A leucine sat in the middle of the binding site on this target, the MazG-like nucleotide pyrophosphohydrolase family protein from the Rhizobium/Agrobacterium group. To one side of it lay a nonpolar patch, and to the other a cluster of charged side chains. Facing them was an 88-residue minibinder. All structures and outcomes here were computed, with a prediction model's rating of the interface standing in for any experiment.

Target sequence: MSTTTNFIAELVRAANKIDRLTTVEKYRLLERAAYTIRDMEAQLGNAIDQKAHRIAGELLTLTEMVMDGGYNVLVAQGMLEGADAIRRLRILADKKLN

Starting binder: SRERRRLMRQLFAVAEKMVATYFAFNGVPAELDSPNPKRTPAADNKDLAALYKKADALKVEDYALQRAIRAVDAELDRLGGGPRRRRQ

Modelled complex:
């Protein structure tokens, strides 16, 4: 199982238990998800998935909001959208290798 | 502002629906890290396609609400924060 698949699962589990996460845990997961998408975009070339590109920016915005609290449902949404974006980019990366 | 609070409540409601939709994805067996796109049985593919269609429609609503909230915030800044805020 790849590091990417492990991280996707981690994001989904975190969203499922969002109310049990610390601010630091939320911040780190959101930031890591955003930069994972950025790194995959750099490897794939041009913005090949505009939805994923937008999600990466939204995740970084959420890192600012998480410090205030009270946005858990938006943070959970972001983690799940991030997981989905990473999964889609992984599929594209696999196609490019074939 | 009352309009901003109303829009925020709608945004949170859409977010809850999106979270529920994505958790339904996790109830359908799917390998997220596969060399090929999942070749699931036709019923499983149909369920996943329907869930993605629902999530995409909700994201359209989400973006519309975000735009509306930004428009309200910009108007509030113009009305409440104009000359007085610029004096700082």
């Amino acid at each position: 199982m790849s590091t990417t698949t492990n991280f996707i699962a981690e994001l989904v589990r975190a969203a499922n238990k969002i109310d049990r996460l610390t601010t630091v845990e939320k911040y780190r997961l959101l930031e890591r998800a955003a930069y994972t998408i950025r790194d995959m975009e750099a490897q794939l070339g041009n913005a090949i998935d505009q939805k994923a590109h937008r999600i990466a920016g939204e995740l970084l915005t959420l890192t600012e909001m998480v410090m205030d609290g009270g946005y858990n449902v938006l943070v959970a949404q972001g983690m799940l959208e991030g997981a989905d974006a990473i999964r889609r980019l992984r599929i594209l990366a696999d196609k490019k290798l074939n | 502002s009352r309009e901003r609070r109303r829009l925020m409540r709608q945004l949170f409601a859409v977010a809850e629906k999106m979270v529920a939709t994505y958790f339904a994805f996790n109830g359908v067996p799917a390998e997220l890290d596969s060399p090929n796109p999942k070749r699931t049985p036709a019923a499983d593919n149909k369920d996943l396609a329907a869930l993605y269609k629902k999530a995409d429609a909700l994201k359209v609503e989400d973006y519309a609400l975000q735009r509306a909230i930004r428009a309200v915030d910009a108007e509030l800044d113009r009305l409440g924060g104009g000359p007085r805020r610029r004096r700082q």

The binder's first helix laid L11, F12, A15 and E16 over the target's Y71, V73 and L74, while its V19, Y22 and F23 surrounded the central leucine, L80. From the second helix, Y52, D56, K59 and Y63 met the target's charged K51, E58, E81, D84 and R87. Each variant was made from the best design so far, the template, and compared with it.

With M18I, in the first helix, predicted affinity rose. Methionine had rested against the target's Q77 and E81, whereas isoleucine touched only Q77, and the binder's L32 lost contact with the target's I8. The contacts did not explain the gain, though a shorter, stiffer side chain may have fitted more easily. This variant became the template.

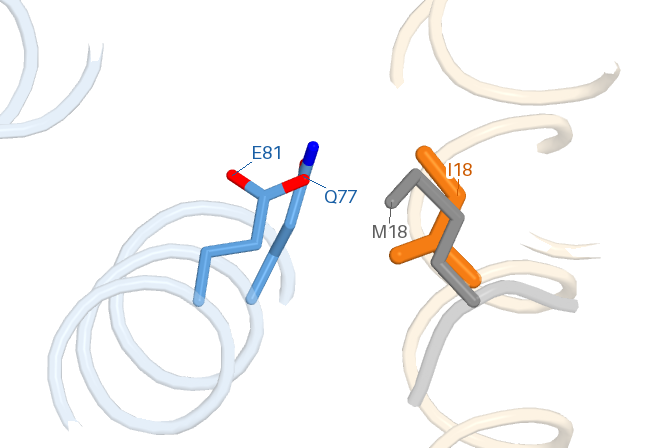
M18I beside the target's Q77 and E81, with the old side chain in gray, the new one in orange and target residues in blue. These views use one predicted model apiece and draw its polar contacts as dashes; only those that persist from model to model count as bonds in the text.

F12E made the modelled interaction far weaker. The phenylalanine had covered the target's Y71, V73 and L74, and with glutamate the binder could not be placed reliably. Pressing a charge against that nonpolar patch was probably too costly.

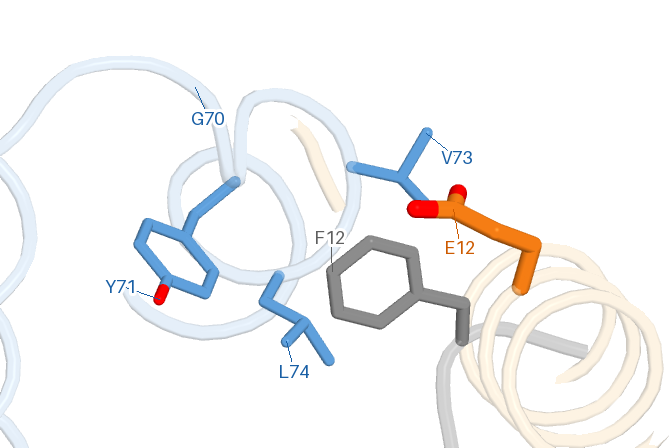
F12E near the target's G70, Y71, V73 and L74.

The first-helix pair E16H/F25Y was far inferior by the score. E16 had leaned on the target's V73, while F25 had no consistent partner. No dependable complex emerged, and the loss could not be assigned to either mutation.

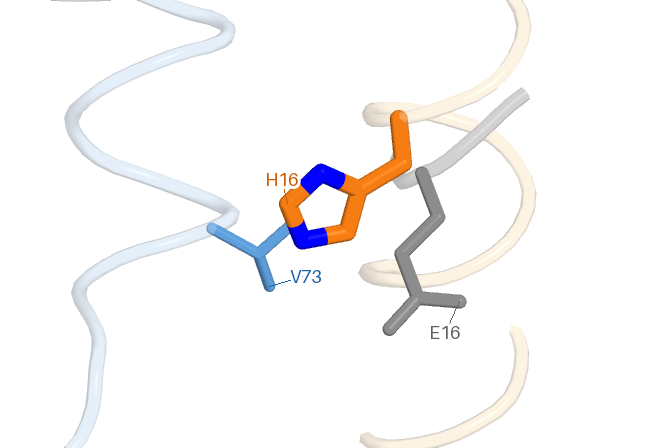
E16H and the target's V73, with the variant overlaid on the template's pose.

F23S/Y63V left predicted affinity about where it was. Serine gave up the contacts of F23 with the target's A15, N16 and L80. Valine lost the tyrosine's hydrogen bond to the target's E58 and met R54 instead. The binder shifted, bringing its I18 against E81 and letting its Q66 hydrogen-bond to E58, which may have offset the losses. Neither mutation was kept.

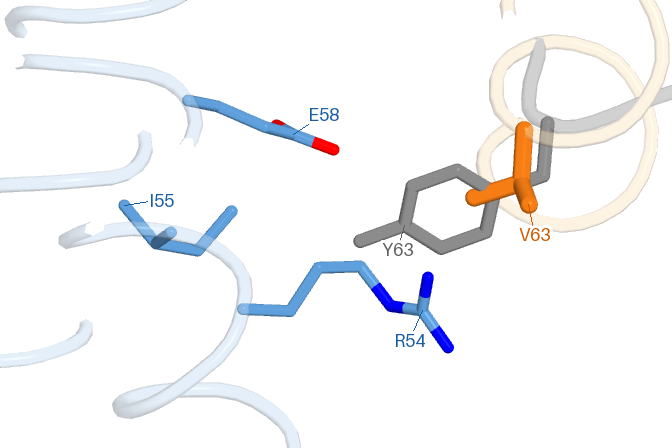
Y63V with the target's R54, I55 and E58.

The loop mutation R39I was expected to give a much weaker binder. R39 had made no lasting contact with the target, yet the variant had no trustworthy bound position. The contacts offered no explanation, although the arginine may have supported the binder's own loop.

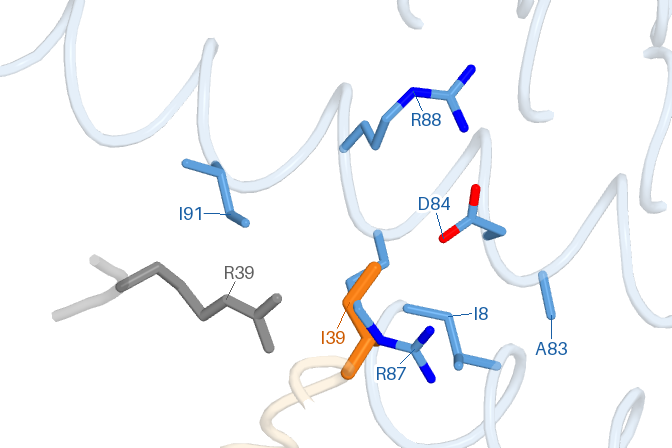
R39I overlaid on the template's pose, near target residues including D84, R87 and R88.

Predicted affinity fell sharply with Y22F. This first-helix tyrosine had lain across the target's L80, E81 and D84, and removing just its hydroxyl left the binding geometry uncertain. A ring with a polar tip plausibly suited this border between a leucine and acidic side chains.

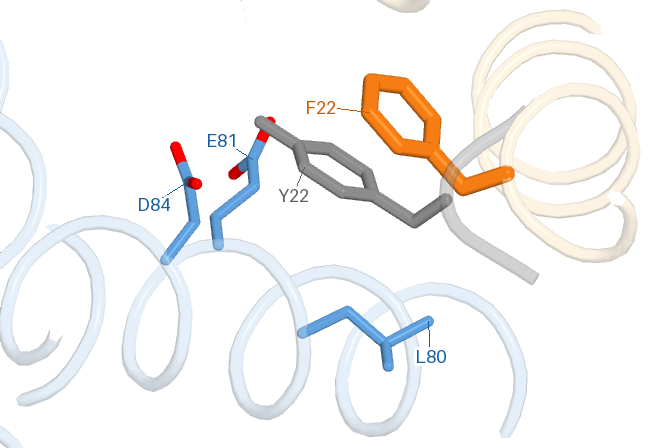
Y22F on the template's pose, alongside the target's L80, E81 and D84.

I18Q/S34W greatly weakened the modelled interaction. I18 had sat against the target's Q77, and S34, in the loop, had only grazed the target's M1. Added polarity in the helix or added bulk in the loop could have been responsible, but there was no reliable structure to inspect.

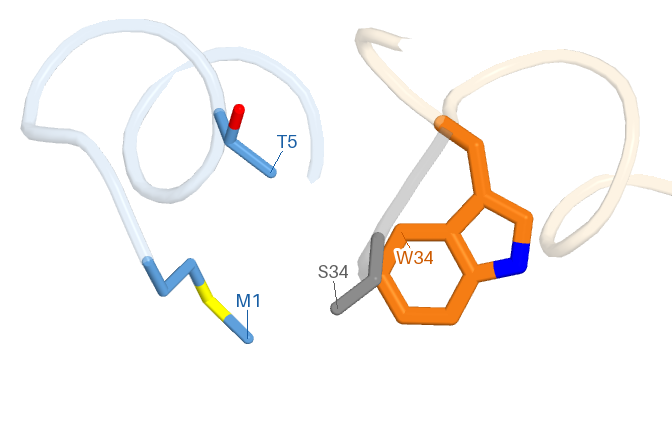
S34W overlaid on the template's pose, with the target's M1 and T5.

F12Q came out about level by the score. Glutamine still reached the target's V73 and L74, though not Y71, and the binder's A15 picked up L74. Since the similarly shaped glutamate had fared so badly, charge looked like the problem at this position. The template kept F12.

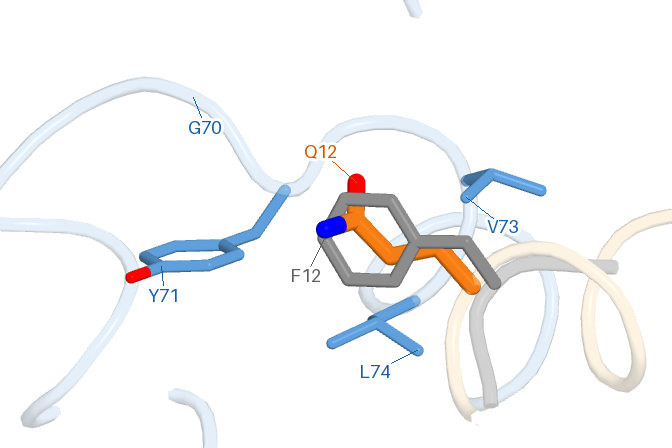
F12Q facing the target's G70, Y71, V73 and L74.

Y22S/Y52L was expected to be a far weaker binder. Serine retained only the target's L80, and leucine, on the second helix, lost the packing and hydrogen bond that Y52 had made with the target's D84. The binder's D62 left the like-charged E58 and bonded to Q77, without making up the difference. Uncovering D84 was a likely cause, though each mutation's share was unknown.

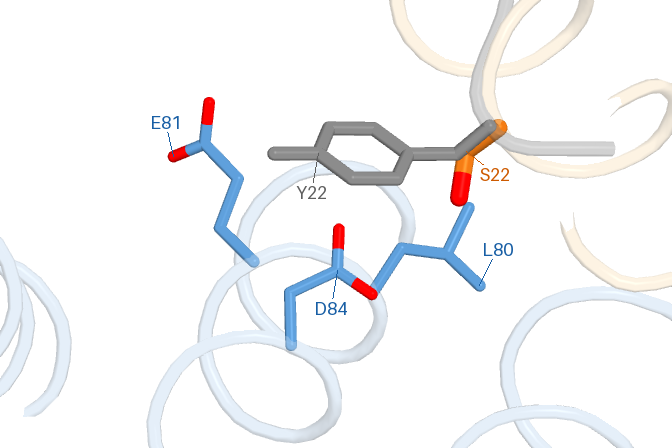
Y22S with the target's L80, E81 and D84.

Q66F, on the second helix, proved far inferior by the score. Both side chains merely brushed the target's E58, but the binder moved. Its Y63 lost the hydrogen bond to E58, and its D62, while gaining one to Q77, came near the negative E81. The harm therefore seemed indirect.

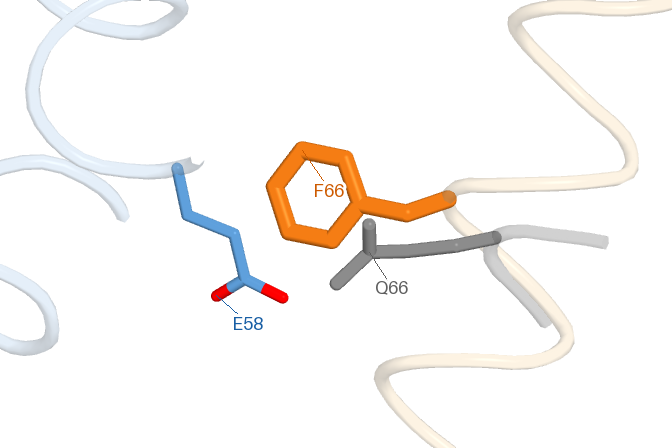
Q66F next to the target's E58.

K59T sent predicted affinity steeply down. This second-helix lysine had formed salt bridges with the target's E58 and E81. Threonine, short and neutral, could not be expected to span those glutamates, and no convincing complex was predicted.

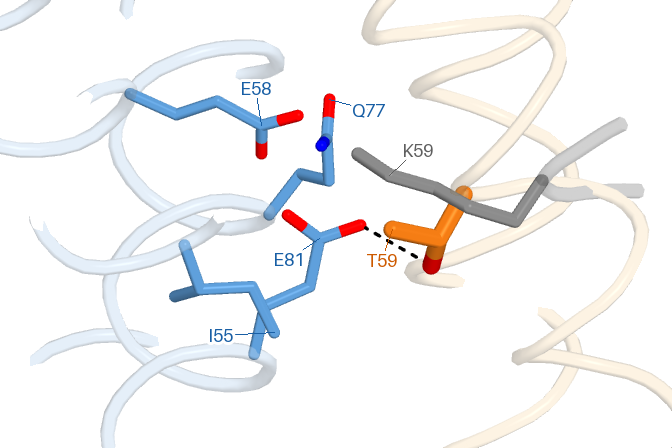
K59T among the target's I55, E58, Q77 and E81.

With N26R/Y63R, the modelled interaction became much weaker. N26, in the first helix, had no regular target partner, while Y63 had both touched and hydrogen-bonded to the target's E58. Arginine might seem a natural match for that glutamate, but the variant's placement was unresolved, and either mutation could have been at fault.

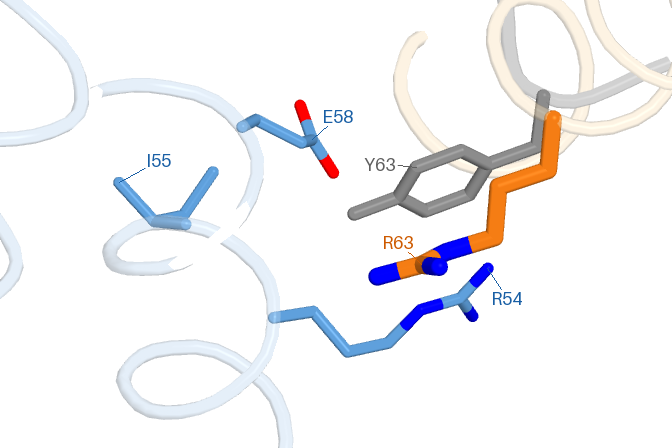
Y63R overlaid on the template's pose, by the target's R54, I55 and E58.

K59F was expected to bind far more weakly. Phenylalanine had no charge to offer the target's E58 and E81, and the prediction settled on no clear arrangement. With both a small polar residue and a large aromatic one failing here, the lysine's positive charge appeared to be what mattered.

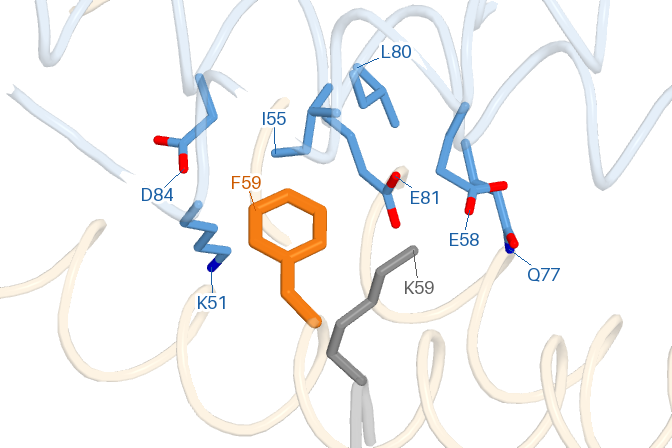
K59F amid target residues including K51, E58, Q77 and E81.

F12V made little difference to predicted affinity. The valine stayed against the target's Y71 and V73 but let go of L74, suggesting that the patch did not require an aromatic ring. The template stayed as it was.

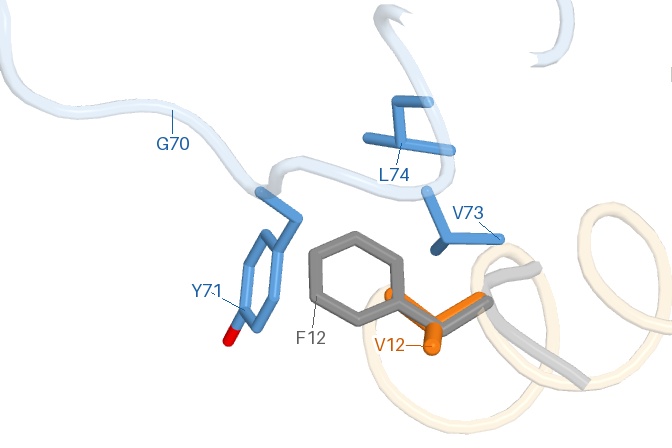
F12V opposite the target's G70, Y71, V73 and L74.

F25I/P29Y, at the end of the first helix, made the modelled interaction far stronger. Proline had touched the target's V12, whereas tyrosine lay against its R87, and I25 just reached its D84. The binder repositioned so that its F23 and N26 both met V12, and its D62 moved away from E58. An aromatic ring against arginine is often favorable, and reduced repulsion may have helped, but neither mutation was tried alone. Both joined M18I in the template.

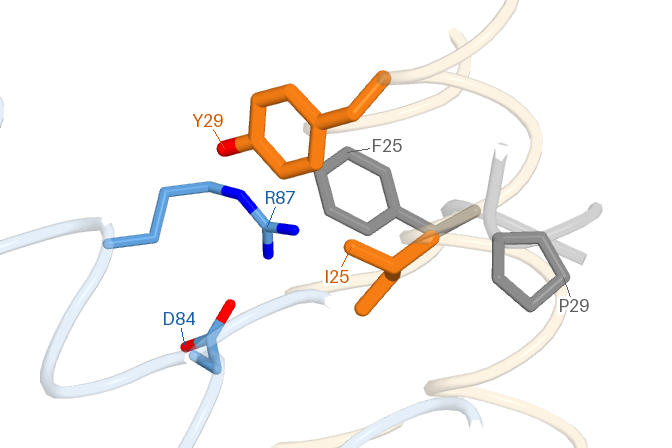
F25I/P29Y with the target's D84 and R87, the earlier binder overlaid on the new pose.

On this template, F12L was roughly equal by the score. Leucine preserved the contacts with the target's Y71, V73 and L74, in keeping with a position that accepted various uncharged side chains. It was not carried forward.

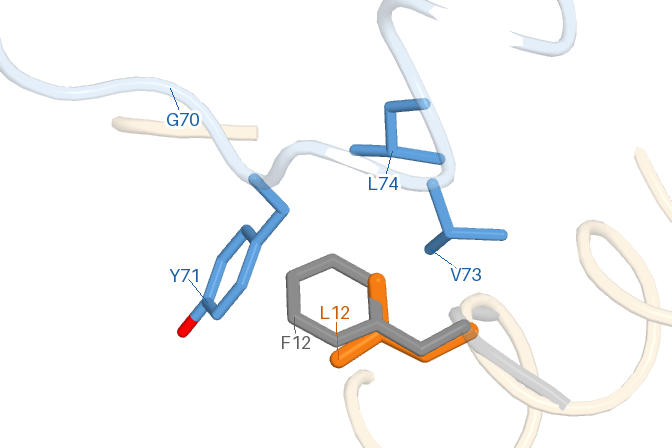
F12L beside the target's G70, Y71, V73 and L74.

Predicted affinity fell with F23L/I25F. F23 had spanned the target's V12, A15, N16 and L80, but leucine reached only L80, while residue 25 skimmed D84 either way. The binder's N26 also lost its hydrogen bond to R87. A new hydrogen bond from its Y29 to D84 and a salt bridge from its D33 to R87 did not compensate. Thinner packing at position 23 was a plausible cause, though the return to F25 could have contributed.

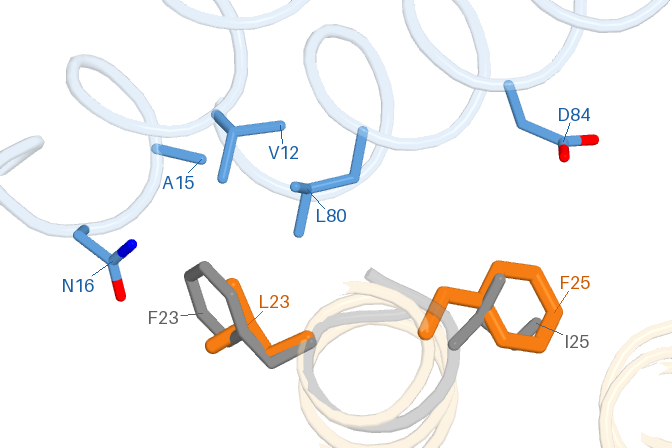
F23L/I25F with the target's V12, A15, N16, L80 and D84.

A43D/Q66F left the modelled interaction essentially unchanged. Neither second-helix position held on to the target before or after, although the binder's D62 drew near the target's E81. Q66F had been very costly on the earlier template, so its effect apparently depended on the pose or on the accompanying mutation. The pair was not adopted.

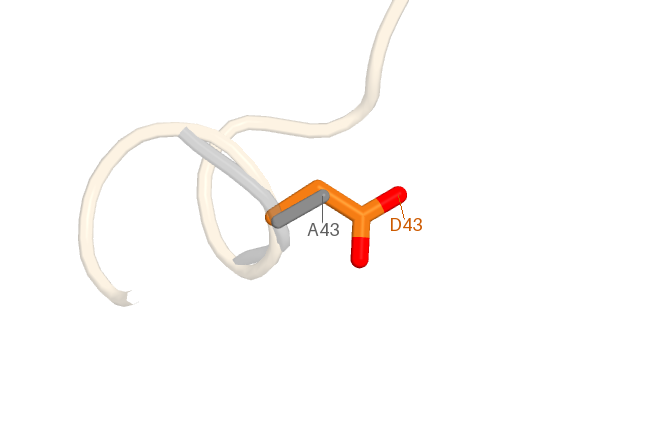
A43D, with no target residue close enough to be drawn.

F23Y/N26D was far inferior by the score. The binder shifted, and tyrosine kept only the target's N16, losing V12, A15 and L80. Aspartate still touched V12 but lacked the asparagine's hydrogen bond to R87, despite its complementary charge, and the binder's K59 no longer rested on E81. A hydroxyl may have fitted poorly in that largely nonpolar spot, but the two effects could not be separated.

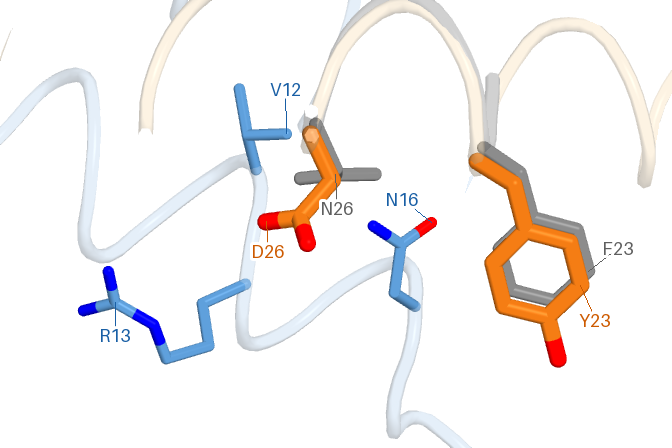
F23Y/N26D near the target's V12, R13 and N16, the earlier binder overlaid on the new pose.

The best design overall was M18I/F25I/P29Y, which had a confidently modelled interface and was expected to be a far stronger binder than the starting sequence.

Final binder: SRERRRLMRQLFAVAEKIVATYFAINGVYAELDSPNPKRTPAADNKDLAALYKKADALKVEDYALQRAIRAVDAELDRLGGGPRRRRQ

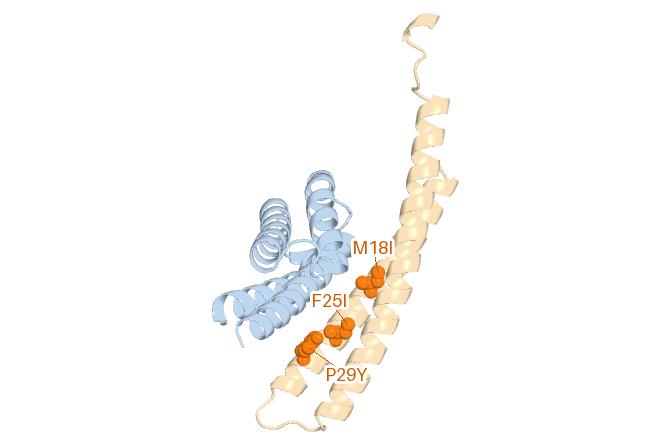
The whole final complex, with the target in pale blue, the binder in pale orange and the side chains that differ from the start as orange spheres.

For this target, the predictions favored a mostly nonpolar first helix. Binder residues M8, L11, F12 and A15 covered the target's Y71, V73 and L74, and position 12 accepted leucine, valine or glutamine as well as phenylalanine. Isoleucine was preferred to methionine at position 18, against the target's Q77. Around L80, the best design used V19, a tyrosine at 22 and a phenylalanine at 23, though position 23 was only ever changed in pairs. At the end of the helix, I25 and Y29 were favored together, with Y29 and N26 engaging the target's R87.

From the second helix, the predictions favored polar partners: above all a lysine at 59 between the target's E58 and E81, accompanied by Y52 bonding to D84, D56 pairing with K51 and Y63 bonding to E58. They argued against a negative charge at binder position 12, removing the hydroxyl of Y22, neutralizing K59, and assuming that a loop residue such as R39 was free to change just because it had no regular contact with the target.